The target was an N-acetyltransferase domain-containing protein.

Target sequence: MTEYKDSLAESFKAGVTTVRNDKFHRYELHVDGELAVISQFLDKPGHIDFIHTETKPQFNGQGLAKVLAHFALDDVVASGKRIIPHCPYIAAYLKKHEGYEQDVDWPAEMPVGEPDNE

Starting nanobody, numbered sequentially along the chain: QVQLVESGGGLVQAGGSLRLSCAASGRTFIIYRMGWFRQAQGKEREFVATISLVFGTTYYTNSVKGRFTISRDDATNTVYLQMNSLKPEDTAIYYCAALLFSSSEGGLEPGGYAYWGQGTQVTVSS

All structures and binding outcomes here were computed, not measured.

The first mutant changed binder Y to V at position 32 in CDR1, and Y to F at position 115 in CDR3. Y32 had rested against target H52, while Y115 had no consistent contact. Here the mutations kept predicted binding about steady, and the parent sequence was retained. V32 still reached H52, suggesting that this contact needed no ring, although the pose shifted and binder F101 left target Q40 and H52.

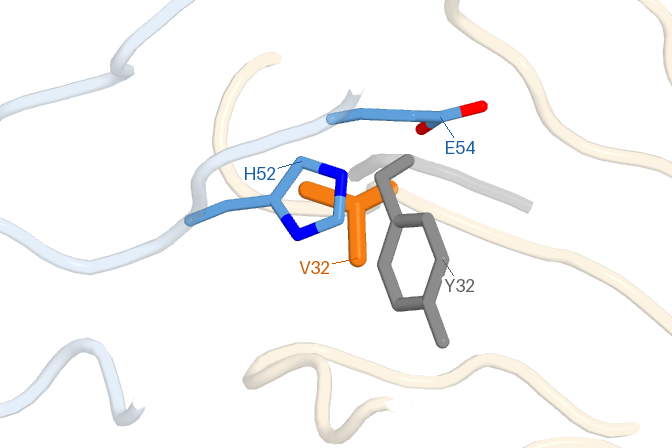
Y to V at position 32 near target H52 and E54, with the old side chain gray, the new one orange and target residues blue. Each close-up shows one of several predicted models, with close polar atoms joined by dashes; some don't hold up in repeat predictions, and the text doesn't count them.

The next mutant combined Y to D at position 32, beside target H52, with F to V at position 55 in CDR2. F55 had lain across target L35, A36, V37, E54, T55 and K56. With this pair, predicted binding got far worse. No reliable placement of the binder emerged, and either the new charge or the missing ring could have been responsible.

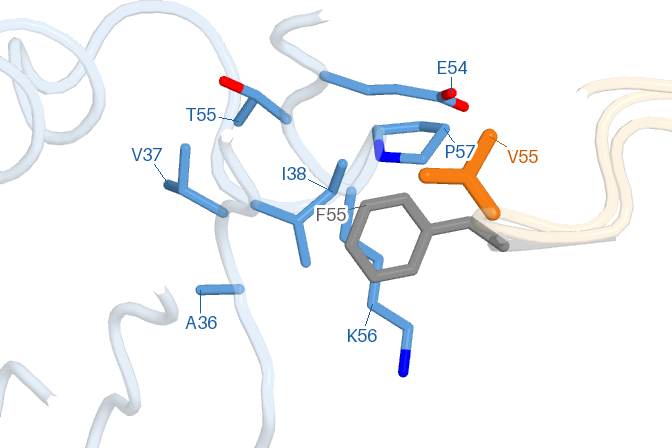
F to V at position 55, overlaid on the earlier pose, with target A36, V37, I38 and E54 through P57.

F to L at position 55 was then tried alone, replacing the ring on that same patch. From what the model said, it likely diminished binding greatly, and the complex could not be modelled with confidence. Leucine is also hydrophobic, so the site probably needed the breadth and flatness of phenylalanine.

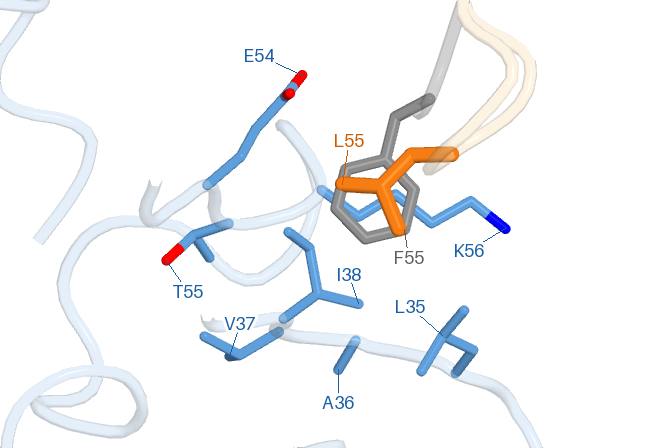
F to L at position 55, with target L35 through I38 and E54 through K56.

In CDR3, F to Y at position 101 added a hydroxyl to a ring that had touched target Q40, I51 and H52. With the parent sequence as the baseline, this raised predicted affinity greatly, and the mutant became the new parent. In a shifted pose, Y101 hydrogen-bonded to target D49 and nestled against I51, H86, M110 and P111. Binder S102 gained hydrogen bonds to the backbone of target I51, and binder Q1 reached target E114. The hydroxyl probably anchored the ring at the acidic D49, settling the neighboring loop too.

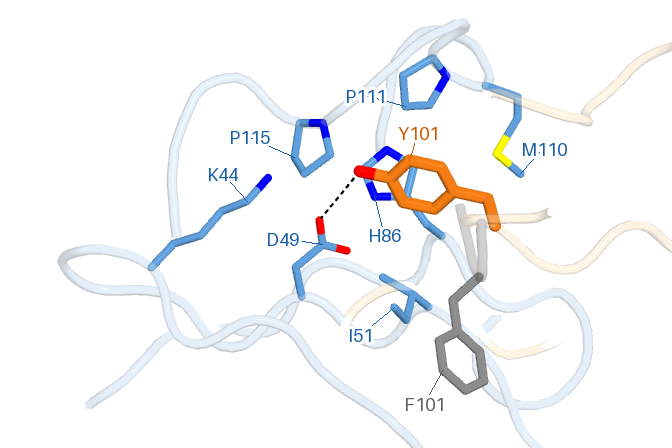
F to Y at position 101, with target K44, D49, I51, H86, M110, P111 and P115.

Two CDR1 mutations followed, I to T at position 30 and Y to N at position 32, where the old residues had touched target L42 and H52, respectively. Against the target, this mutant was predicted to perform better than the parent sequence, and both mutations were carried forward. Both contacts survived, and the T30 backbone hydrogen-bonded to target Q40. Binder R27 formed a salt bridge with target E114, while binder L100 and A114 met target G113 and V112, though some contacts were lost, including the S102 bond to target H52. Smaller side chains may have let CDR1 sit closer, but neither mutation could be credited alone.

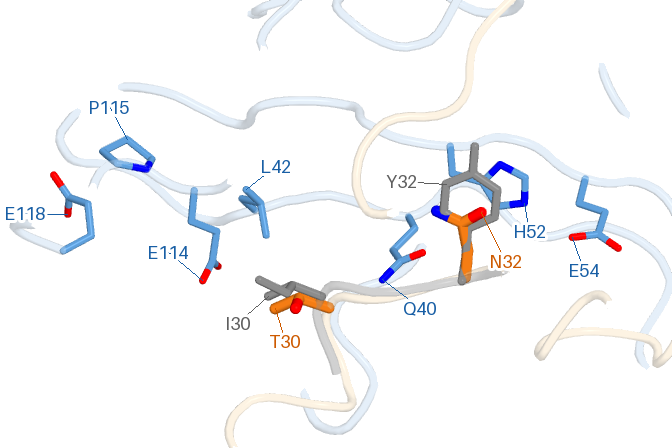
I to T at position 30 and Y to N at position 32, with target Q40, L42, H52, E54, E114, P115 and E118.

The next mutant paired F to L at position 55 with T to I at position 57. F55 had covered the patch around target L35 and K56, while T57 only grazed target E54 and P57. With both present, the binder's hold was expected to loosen sharply. No dependable pose was found, so extra hydrophobic bulk nearby apparently could not replace the ring.

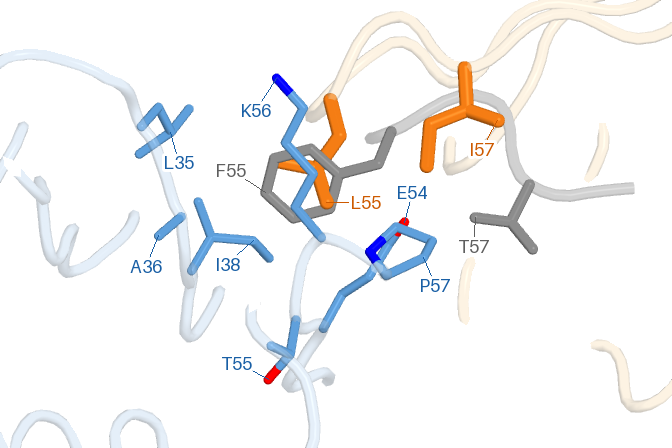
F to L at position 55 and T to I at position 57, with target L35, A36, I38 and E54 through P57.

N to S at position 32 shortened a residue that had leaned on target H52. Here the mutation lowered predicted binding. S32 kept that contact and added a hydrogen bond to target Q40, but the R27 salt bridge disappeared, as did the contacts of binder V54 with target E54 and binder L100 with target G113. Those distant losses seemed to outweigh the local gain.

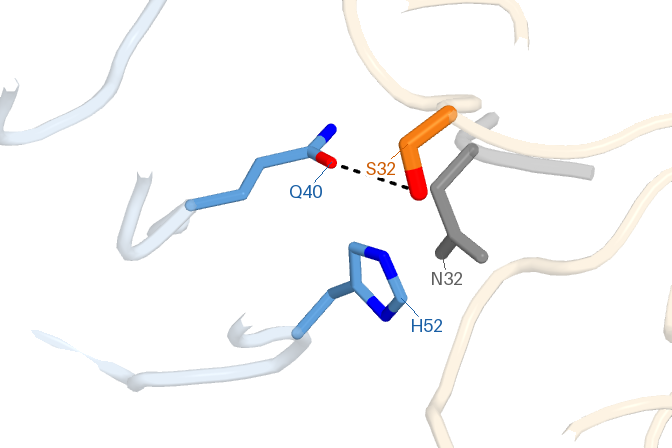
N to S at position 32, with target Q40 and H52.

S to I at position 102 replaced a serine that had touched target H52 and bonded to the I51 backbone through both its own backbone and its side chain. Predicted binding to the target got far worse. The pose moved, leaving I102 with a backbone hydrogen bond to H52, while R27 lost its salt bridge and L100 left target G113 and E114. Isoleucine has no hydroxyl, and its branched bulk probably prevented close backbone pairing.

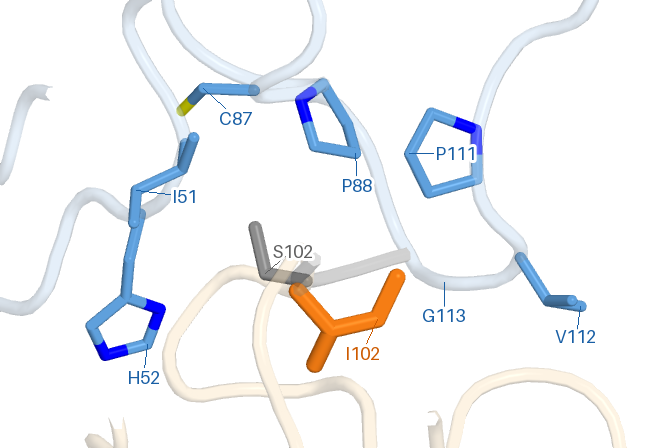
S to I at position 102, with target I51, H52, C87, P88 and P111 through G113.

V to R at position 54 in CDR2 came with A to F at position 114 in CDR3. Binder V54 had sat against target I38 and E54, and binder A114 against target V112. From what the model said, the pair likely diminished binding severely. The binder could not be placed reliably. Either larger side chain may have crowded a close contact, whatever attraction arginine offered the nearby glutamate.

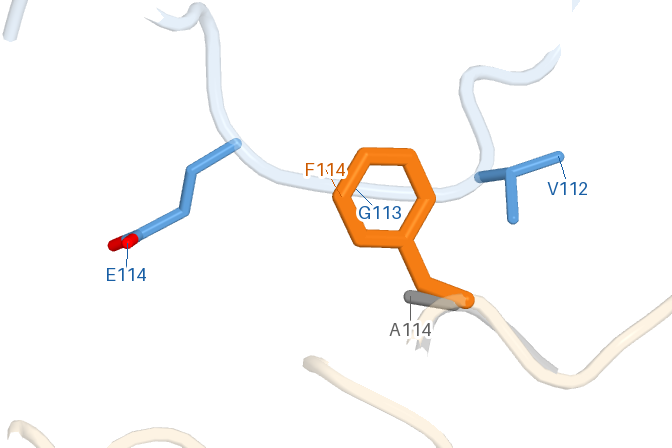
A to F at position 114, overlaid on the earlier pose, with target V112, G113 and E114.

The next mutant carried T to L at position 30, L to R at position 99 and L to T at position 108. T30 had touched target L42 and bonded to Q40 through its backbone, while neither CDR3 leucine made lasting contact. Relative to the parent sequence, the trio raised predicted affinity, and all three were kept. L30 retained the backbone bond but left L42, R99 just brushed target H52, and T108 stayed clear. Binder N32 and S102 gained hydrogen bonds to target Q40 and H52, respectively. The benefit may have been indirect, and could not be assigned to one mutation.

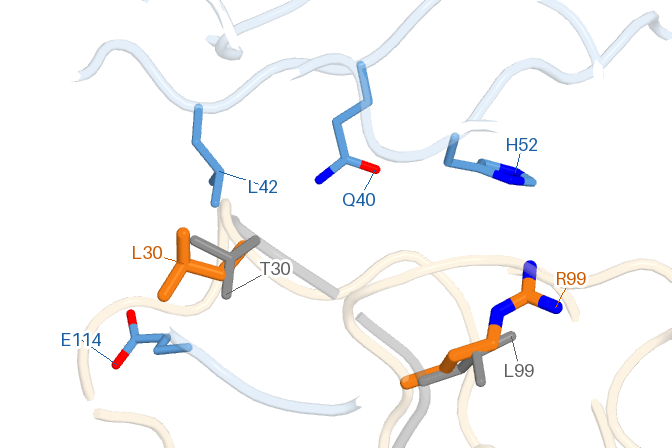
T to L at position 30 and L to R at position 99, with target Q40, L42, H52 and E114.

Within CDR3, L to Y at position 100, S to R at position 102 and S to Y at position 104 came together. L100 had contacted target I51, G113 and E114, S102 had bonded to I51 and H52, and S104 had skimmed P88. This mutant was predicted to perform far worse than the parent sequence. In an altered pose, Y100 had no stable contact, Y104 grazed target V112 and G113, and R102 touched H86 while lying near the like-charged K44. CDR1 also lost its hold on target H25 and Q40. Crowding and charge repulsion were both plausible causes.

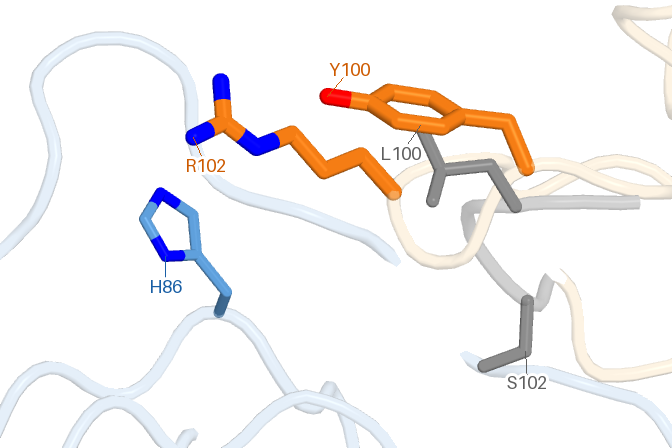
S to R at position 102 and L to Y at position 100, with the old binder overlaid on the new pose and target H86 drawn.

N to S at position 32 was next combined with Y to F at position 101. N32 had bonded to target Q40 and touched H52, while Y101 had bonded to D49 amid I51, H86, P111 and G113. With these mutations, the binder's hold was expected to loosen greatly. The pose changed, S32 lost steady contact, and F101 returned to target Q40, I51 and H52. This fitted the idea of the hydroxyl as an anchor, although S32 had also hurt the prediction on its own.

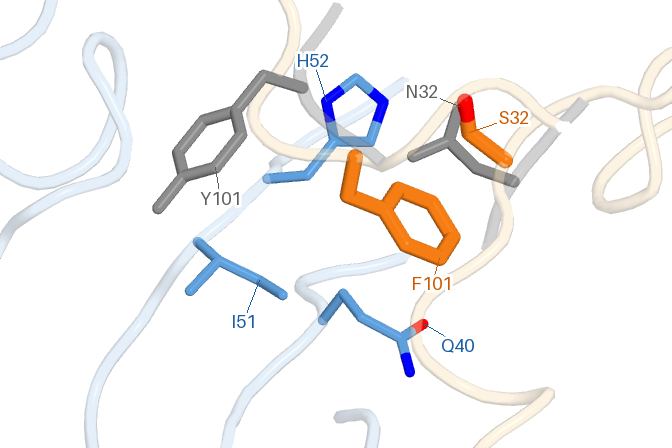
Y to F at position 101 and N to S at position 32, with the old binder overlaid on the new pose and target Q40, I51 and H52 drawn.

S to R at position 103 lengthened a residue that had only brushed target P88. Here predicted binding stayed about steady, and the parent sequence was unchanged. R103 reached target M110 and hydrogen-bonded to the P111 backbone, but binder L100 lost target I51, perhaps cancelling the gain.

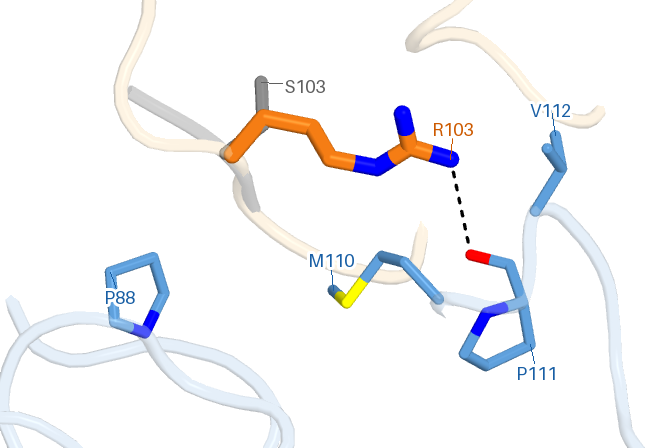
S to R at position 103, with target P88, M110, P111 and V112.

Another mutant joined F to L at position 55, R to M at position 99 and Y to F at position 101. F55 had covered the target's L35 patch, R99 had grazed H52, and Y101 had bonded to D49. Predicted binding got far worse, and no trustworthy pose emerged. Losing both the ring at 55 and the hydroxyl at 101 probably sufficed, leaving the effect of methionine unknown.

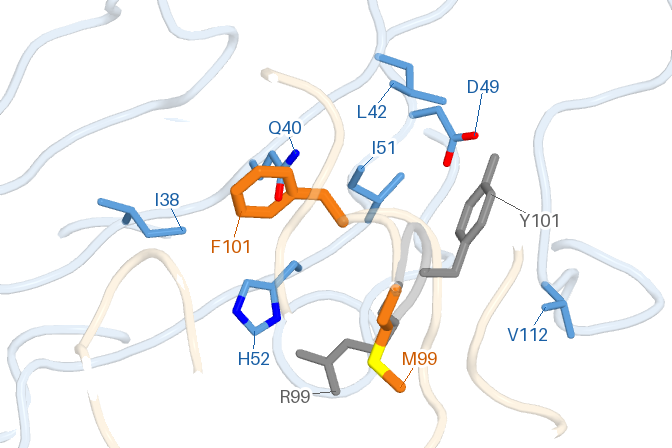
Y to F at position 101 and R to M at position 99, overlaid on the earlier pose, with target I38, Q40, L42, D49, I51, H52 and V112.

F to L at position 55 was also paired with S to Y at position 102, altering the ring on the target's L35 patch and the serine bonded to I51 and H52. From what the model said, this likely diminished binding greatly. The pose was too uncertain to read. L55 alone could have explained that, so the effect of Y102 remained unresolved.

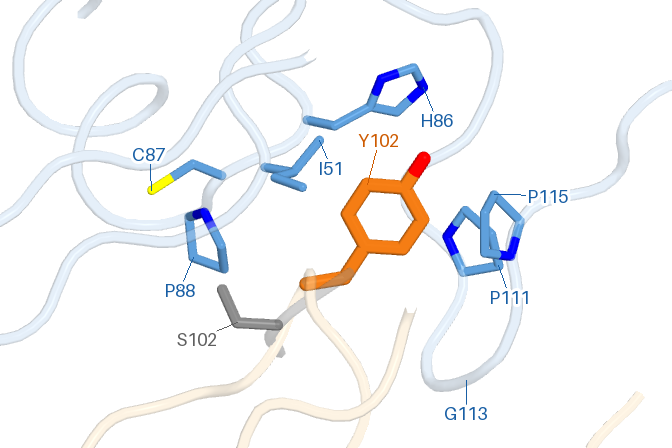
S to Y at position 102, with target I51, H86, C87, P88, P111, G113 and P115.

The best design was predicted to bind far better than the start, with a confidently modelled interface. It carried I to L at position 30, Y to N at position 32, L to R at position 99, F to Y at position 101 and L to T at position 108.

Final sequence: QVQLVESGGGLVQAGGSLRLSCAASGRTFLINRMGWFRQAQGKEREFVATISLVFGTTYYTNSVKGRFTISRDDATNTVYLQMNSLKPEDTAIYYCAARLYSSSEGGTEPGGYAYWGQGTQVTVSS

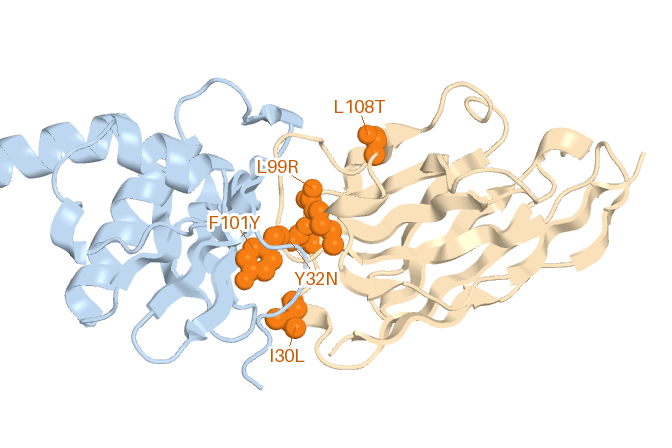
The final complex, with the target pale blue, the binder pale orange and side chains that differ from the start as orange spheres.

For this target, the predictions favored a broad phenylalanine ring at binder position 55, tyrosine at 101 to bond with target D49, and a small serine at 102 to pair with the I51 backbone. In CDR1, they preferred asparagine to serine at 32, beside target Q40 and H52, and accepted different side chains at 30, whose backbone bonded to Q40. Supporting contacts came from binder R27 with target E114, F29 with target H25, S52 with target E54, and the nonpolar V54, L100 and A114.

The predictions argued against shrinking F55, removing the Y101 hydroxyl or putting bulk at 102. Enlarging positions 54, 100 and 114 also fared poorly, though only in combinations. Extra contacts at 32 or 103 brought no predicted gain when others were lost across the interface.